# A minibinder for archaeal ATP synthase subunit E

The starting design was a 65-residue minibinder with a short first helix, a long second helix and a third helix leading to the C-terminus. It had no reliably predicted position on its target, subunit E of the A-type ATP synthase from a Micrarchaeota archaeon (the sequence may cover only one domain). All structures and binding outcomes described here were computed, not measured.

Target sequence: MGIDHLTADILAEARKEAKAITDAAEAEKKKALDEEKQKVKKLLSAAEKEADAFVAAQQRERIAWAKLEAKKIEGEARESVIRDAMDSLYKNMADFRKSKPEQYEKFLNERVNAATTEIVTKTHIARVCKGDKKLLKGFGGTIREDLTGMGGAIVLSPDESVQVDCTLEGLFEEKREFLRKKLYERLFR

Starting design: DEIDLDDLSDDEKFLVFMVDKAANRIRGNYGSKTNILVKIIRAADSGDEEAYAAALRAIRELLRR

Here is the predicted structure of the unmutated complex.
């Protein structure tokens, strides 16, 4: 064995050991980087899930607000139909005297007779629309054809200190909420 | 839920008759509008996005006349 062969063998062993050290260091570096990449990936995945949950909650809140808005608009639309129905009812009552004269005569006498039992006097005054005097049968007292409006009567005591409103307009206003409730039931039940 | 007519005053009995006339006229004049209102009410109660979109379209058509 010459010195040149011994020197070459020593150097070859040293290079082999140096390469093993550097390869092991690179493998540890790669493993550490891969572990950090997986850790970051898990953190990003968790943040994405939390963001998705937040968006889903916001969408549910938006849907809840939309339901409240739809119920508000629904209520406003129902009120509009009820307003139109109340107007139609008032117009029907205004036409009643002309369109159904026999039923109007019956209505007029029934309301006037009830009013005369409310006002406890010997005689009464009845204010009626023009042409209605002839419809009051058996009325005890003075009949004046000086009422304006859609029909009915106002019945008064002889000194005019007490009166009962038997007009169609008065009945409508007295029973406005009853009428409104009944229309609502018939249209929307 | 039904009100007995014997519990109503004579004035109220007359008015119920007049109410029926008015309601029938409104149904004849506003039948499609009343049906759209029922659809809007049902869509509002359903609670999904398709029903919401349908309710908005129906409301817009109702306002357009």
């Amino acid at each position: 064995m010459g010195i040149d062969h011994l020197t070459a063998d020593i150097l070859a062993e040293a290079r082999k050991e140096a390469k093993a050290i550097t390869d092991a260091a690179e493998a540890e570096k790669k493993k550490a980087l891969d572990e950090e990449k997986q850790k970051v990936k898990k953190l990003l995945s968790a943040a994405e899930k939390e963001a998705d949950a937040f968006v889903a909650a916001q969408q549910r809140e938006r849907i809840a607000w939309a339901k409240l808005e739809a119920k508000k608009i629904e209520g406003e639309a129902r009120e509009s139909v009820i307003r139109d129905a109340m107007d139609s009812l008032y117009k029907n009552m205004a036409d009643f005297r002309k369109s159904k004269p026999e039923q109007y005569e019956k209505f007029l006498n029934e309301r006037v007779n009830a009013a005369t039992t409310e006002i406890v006097t010997k005689t009464h005054i009845a204010r009626v629309c023009k042409g209605d005097k002839k419809l009051l049968k058996g009325f005890g007292g003075t009949i004046r054809e000086d009422l304006t409006g859609m029909g009915g009567a106002i019945v008064l005591s002889p000194d005019e200190s007490v009166q009962v409103d038997c007009t169609l307009e008065g009945l409508f206003e007295e029973k406005r909420e009853f009428l409104r409730k009944k229309l609502y039931e018939r249209l929307f039940r | 839920d039904e009100i007995d007519l014997d519990d109503l005053s004579d004035d109220e009995k007359f008015l119920v008759f007049m109410v029926d006339k008015a309601a029938n006229r409104i149904r004849g004049n506003y039948g499609s509008k009343t049906n759209i209102l029922v659809k809007i009410i049902r869509a509002a109660d359903s609670g999904d996005e398709e029903a919401y979109a349908a309710a908005l379209r129906a409301i817009r058509e109702l306002l357009r006349r």

Each variant was built on the best design so far and compared with it. Changes always refer to the binder.

## The second helix and its flanks

Methionine in place of Lys33 boosted predicted affinity. With this change in the second helix, the binder settled into a defined pose, and Met33 lay against target Ala77 and Val81. That nonpolar patch probably suited a flexible, uncharged side chain better than a lysine, whose charge is costly to bury. The change was carried forward.

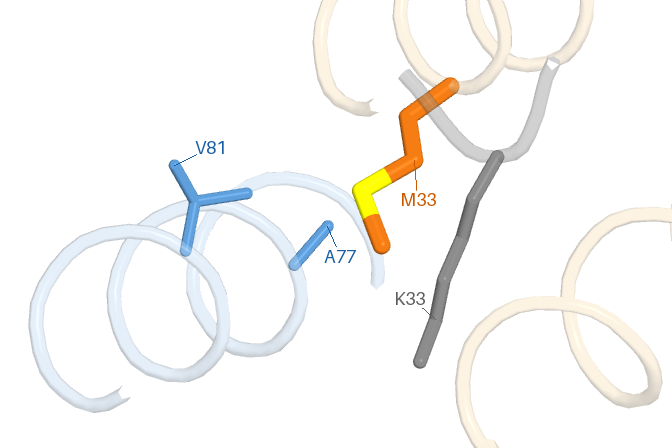
Methionine in place of Lys33 beside target Ala77 and Val81, with the old binder laid onto the new pose and the old side chain gray, the new one orange and target residues blue. Each close-up shows one of several predicted models, with close polar atoms joined by dashes; the text follows the consensus of the predictions, so the two can differ.

The predicted effect of tyrosine in place of Leu8, with asparagine in place of Phe14, was a large reduction in binding. Leu8, in the loop before the second helix, had rested on target Phe178, and Phe14 on target Phe96 and Leu171. The variant had no dependable pose and was dropped. A small polar asparagine seems a poor substitute for a ring among hydrophobic neighbours, although the tyrosine may also have contributed.

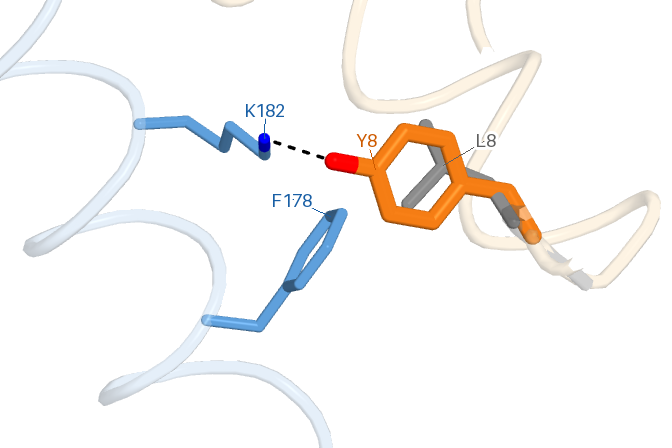
Tyrosine in place of Leu8, with target Phe178 and Lys182.

Tryptophan in place of Tyr30, together with phenylalanine in place of Tyr52, tended to worsen modelled binding. Tyr30 had touched target Val81 and Phe188, while Tyr52, in the third helix, had touched target Ala66. Both positions stayed aromatic, yet the pose became uncertain, so ring size or the hydroxyl groups may have mattered. Neither change was kept.

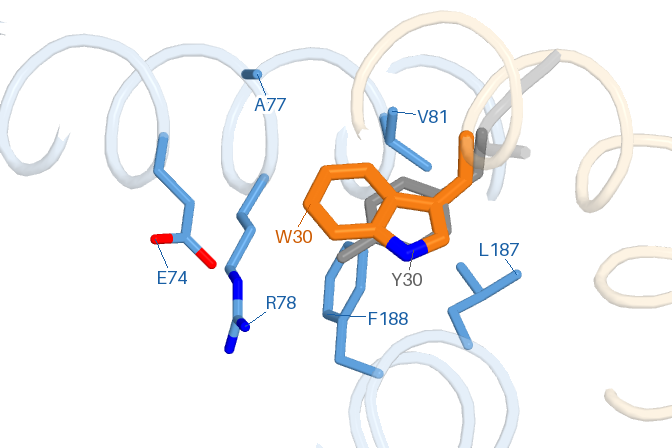
Tryptophan in place of Tyr30, with target residues including Val81, Leu187 and Phe188.

With glutamine in place of Asp20, again alongside phenylalanine in place of Tyr52, the target was predicted to be held more weakly. Asp20 had formed a salt bridge with target Arg186, which neutral glutamine cannot do. The pose was again unresolved and the pair was discarded. The change at position 52 was common to both setbacks, but it was never tested alone.

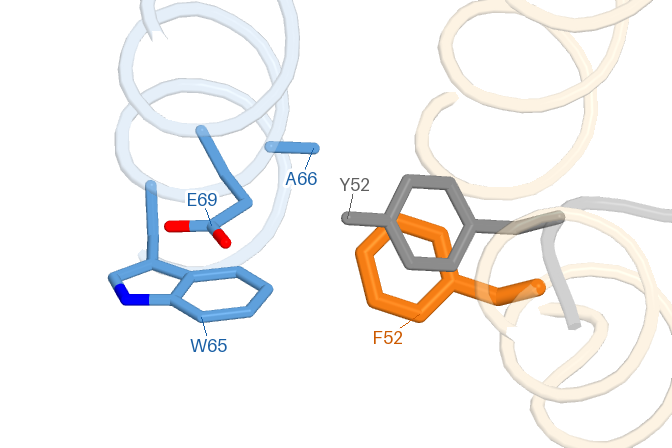
Phenylalanine in place of Tyr52, with target Trp65, Ala66 and Glu69.

## The third helix and the patch around target Met93

The variant with isoleucine in place of Glu49 and alanine in place of Leu56 was expected to keep about the same affinity. In the third helix, a salt bridge to target Arg62 and packing on target Ile73 both dwindled to glancing contact. Elsewhere, binder Tyr30 gained a hydrogen bond to target Asp84, among other shifts. Either the lost contacts were worth little or the rearrangement compensated for them. The variant was not adopted.

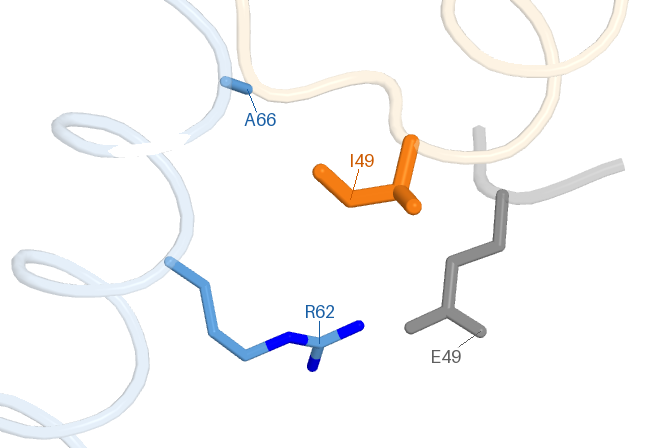
Isoleucine in place of Glu49, with target Arg62 and Ala66.

With tyrosine in place of Phe14 and glutamate in place of Met18, the modelled hold on the target was looser. Phe14 had met target Phe96 and Leu171, and Met18 had lain across target Leu89, Asn92 and Met93. Adding a hydroxyl and a charge to this largely oily surface plausibly explains why no clear pose remained. Both changes were rejected.

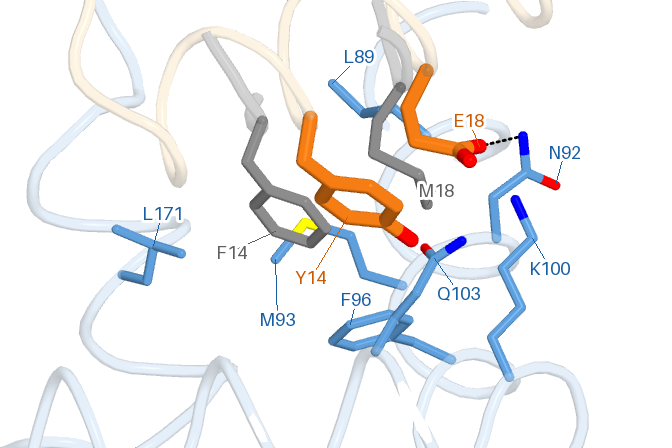
Glutamate in place of Met18 and tyrosine in place of Phe14, with target residues including Leu89, Met93, Phe96 and Leu171.

Glycine in place of Leu15, with proline in place of Ala22, severely compromised predicted affinity. Leu15 had nestled among target Met93, Leu171, Lys175 and Leu179, and Ala22 had faced target Leu89. The variant could not be placed reliably and was set aside. Glycine removes the side chain altogether, and both new residues destabilize helices, so packing and fold may have suffered together.

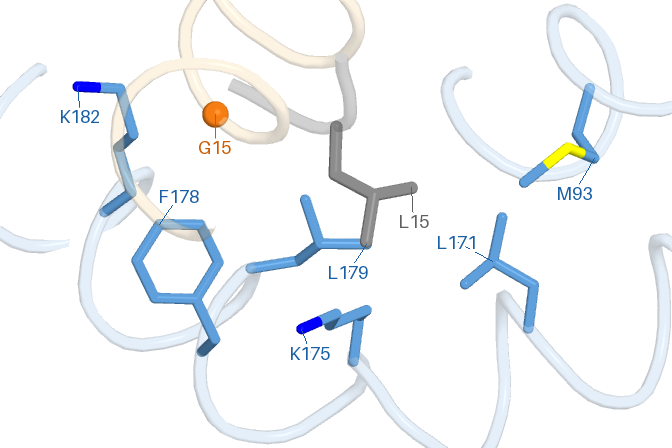
Glycine in place of Leu15, with target residues including Met93, Leu171, Lys175 and Leu179.

## The chain ends and the second helix

The computed effect of leucine in place of Ile40, with tryptophan in place of Arg65, was a large improvement in binding. Ile40 had touched target Ala70, and leucine reached target Ile73 as well. The C-terminal arginine had made no lasting contact, whereas tryptophan lay over target Glu76, Ala77 and Ser80. Binder Tyr30 also gained a hydrogen bond to target Asp84, while binder Asp45 lost its salt bridge to target Lys67. The extra covered surface probably helped, though the credit cannot be divided. Both changes were carried forward.

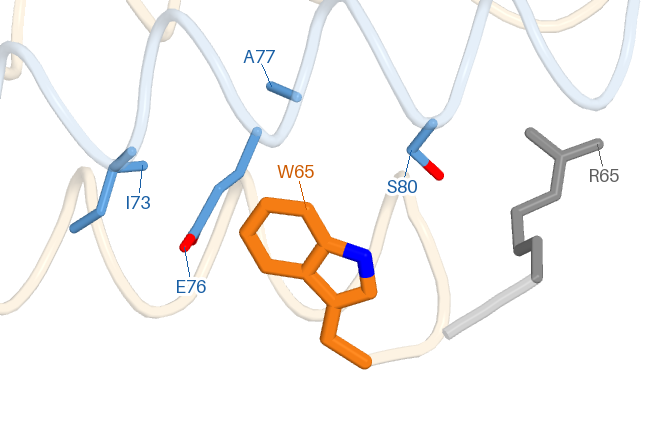
Tryptophan in place of Arg65, with target Ile73, Glu76, Ala77 and Ser80 and the old binder laid onto the new pose.

Isoleucine in place of Leu8, paired with tryptophan in place of Asp20, made predicted binding much worse. The pair altered the residue resting on target Phe178 and removed the charge partnering target Arg186, and no trustworthy pose survived. Trading an acid for a bulky ring was the more drastic change, but isoleucine's different branching could not be cleared of blame. The pair was dropped.

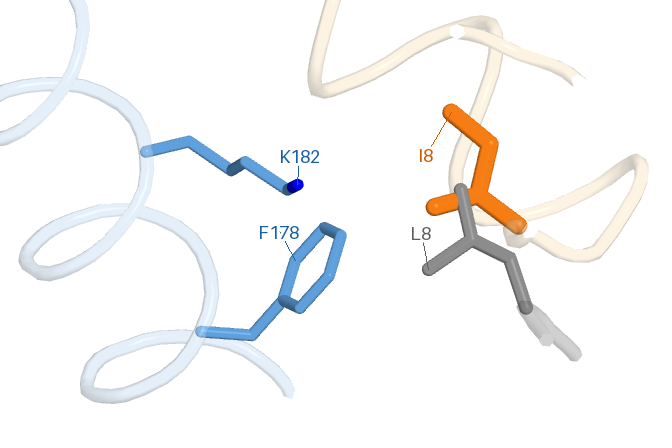
Isoleucine in place of Leu8, with target Phe178 and Lys182.

With glutamate in place of Ile3 and phenylalanine in place of Met18, the target was predicted to be held more tightly. In the first helix, simple packing against target Arg186 became a salt bridge. Met18 had been touching target Asn92 and Met93, and phenylalanine extended this to target Leu89 and Phe96. Neighbouring binder Phe17 also reached target Lys100. Each new side chain seemed matched to its surroundings, an acid beside an arginine and a ring on a hydrophobic patch, and both were retained.

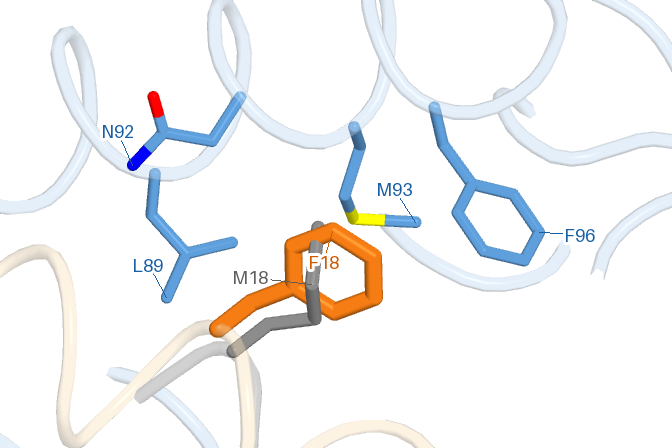
Phenylalanine in place of Met18, with target Leu89, Asn92, Met93 and Phe96.

## Along the target helix from Ala66 to Asn92

The variant with alanine in place of Ile26, glutamate in place of Ser32 and tyrosine in place of Ile41 gained predicted affinity. Alanine kept the contact with target Leu187 but gave up those with target Asp84 and Ala85. Position 32 had no persistent target contact before or after. Ile41 had only grazed target Ala70 and Glu74, whereas tyrosine lay along both and target Lys71, and formed a hydrogen bond to Glu74. That is the most visible explanation, though it was not isolated. All three changes were carried forward.

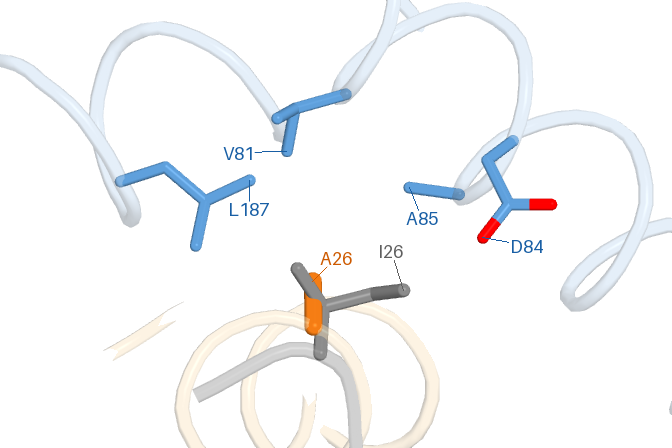
Alanine in place of Ile26, with target Val81, Asp84, Ala85 and Leu187.

With leucine in place of Asp20, proline in place of Lys21 and isoleucine in place of Tyr41, the computed hold was far looser. Leucine touched target Arg186 without the salt bridge, and proline only brushed target Asn92, where lysine had packed. Isoleucine met target Lys67 and Ala70 but lost the hydrogen bond to target Glu74. Binder Tyr30 also swung from target Asp84 toward Glu74 and Arg78. The lost polar contacts and a proline in mid-helix could each have been costly, and the variant was discarded.

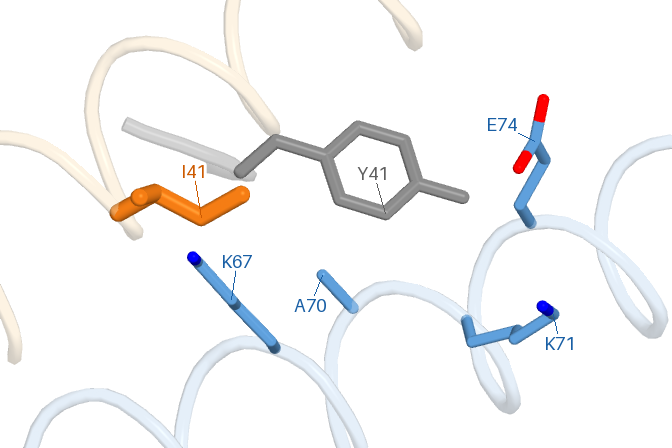
Isoleucine in place of Tyr41, with target Lys67, Ala70, Lys71 and Glu74.

Isoleucine in place of Ala26, glycine in place of Ala44 and methionine in place of Ile59 together cut predicted affinity sharply. Isoleucine regained target Asp84 and Ala85, and methionine pressed on target Ile73 and Ala77, which Ile59 had only skimmed. Glycine, however, gave up close packing on target Ala66 and Lys67, and binder Tyr30 left target Asp84. Since Ile26 had been present in earlier improved designs, helix weakening by glycine or crowding by methionine seems at least as likely a cause. None was kept.

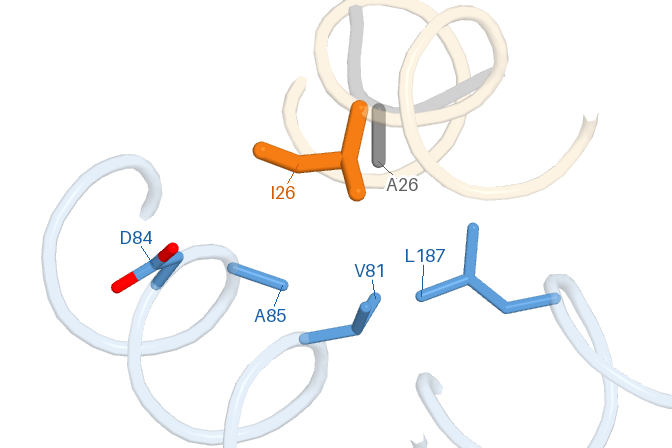
Isoleucine in place of Ala26, with target Val81, Asp84, Ala85 and Leu187.

## Around target Ala77 and Arg186

The modelled effect of methionine in place of Leu63 was a reduction in binding. Leucine, near the end of the third helix, had sat on target Ala77, and methionine reached target Val81 too. Meanwhile binder Tyr30 lost Val81 and its hydrogen bond to target Asp84. The longer side chain may have displaced a more useful neighbour, and leucine stayed.

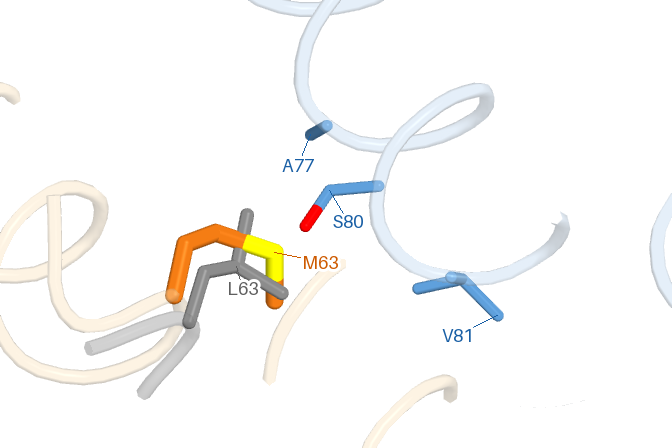
Methionine in place of Leu63, with target Ala77, Ser80 and Val81.

Alanine in place of Leu63 worsened predicted binding greatly. Packing on target Ala77 gave way to a backbone hydrogen bond with target Ser80, and binder Tyr30 again left target Val81 and Asp84, moving toward Leu187 and Phe188. Since a longer and a shorter side chain caused a similar shift, leucine's particular shape probably helped hold this region in position. It was retained again.

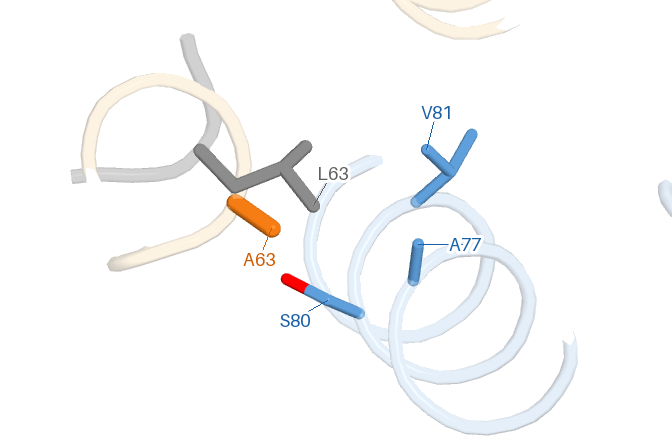
Alanine in place of Leu63, with target Ala77, Ser80 and Val81.

With aspartate in place of Val19 and phenylalanine in place of Arg27, the target was expected to be held far more weakly. Valine had packed against target Lys182 and Leu183. Aspartate kept Leu183 and formed a salt bridge to target Arg186, but this put a charge against a hydrophobic side chain. Phenylalanine touched target Leu187 but lost the arginine's hydrogen bond to the backbone of target Arg186. The new contacts apparently did not repay these costs, and the pair was rejected.

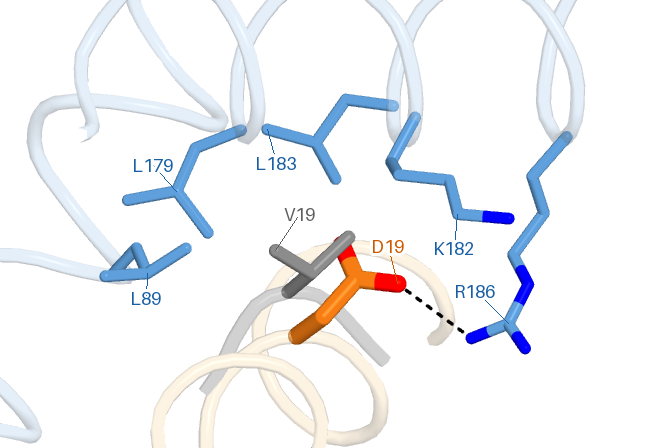
Aspartate in place of Val19, with target residues including Lys182, Leu183 and Arg186.

## The resulting design

The best design overall carried Glu3, Phe18, Ala26, Glu32, Met33, Leu40, Tyr41 and Trp65. Its predicted binding was far better than at the start, and its interface was modelled with confidence, although the salt bridge from Glu3 was no longer among its steady contacts.

Final design: DEEDLDDLSDDEKFLVFFVDKAANRARGNYGEMTNILVKLYRAADSGDEEAYAAALRAIRELLRW

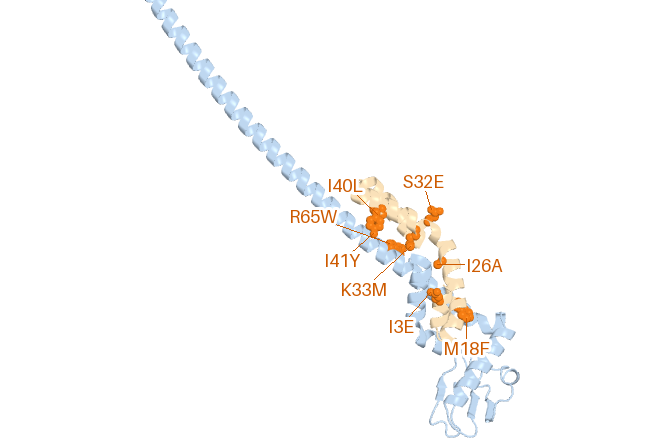
The whole final complex, with the target pale blue, the binder pale orange and side chains that differ from the start shown as orange spheres.

## What this target wants from a binder

The predictions favored a long, unbroken helix with a mostly hydrophobic face. At one end, binder Leu8, Phe14, Leu15, Phe18 and Val19 covered the target surface formed by Leu89, Met93, Phe96, Leu171, Phe178 and Leu183. Further along, an uncharged Met33 suited target Ala77 and Val81, and Leu63 outperformed both alternatives. These last two preferences came from single changes, while the others rest on grouped changes and modelled contacts.

Around that core, the predictions favored binder Leu40 beside target Ile73, Trp65 over target Ala77, and specific polar partners: Asp20 and Arg27 for target Arg186, Tyr30 for target Asp84 and Tyr41 for target Glu74. They disfavored variants that put glycine or proline in the long helix, placed polar groups at positions 14, 18 or 19, removed the acid at position 20 or took the hydroxyl from Tyr52. Added contacts did not ensure better predicted binding, particularly when binder Tyr30 was pulled away from target Asp84.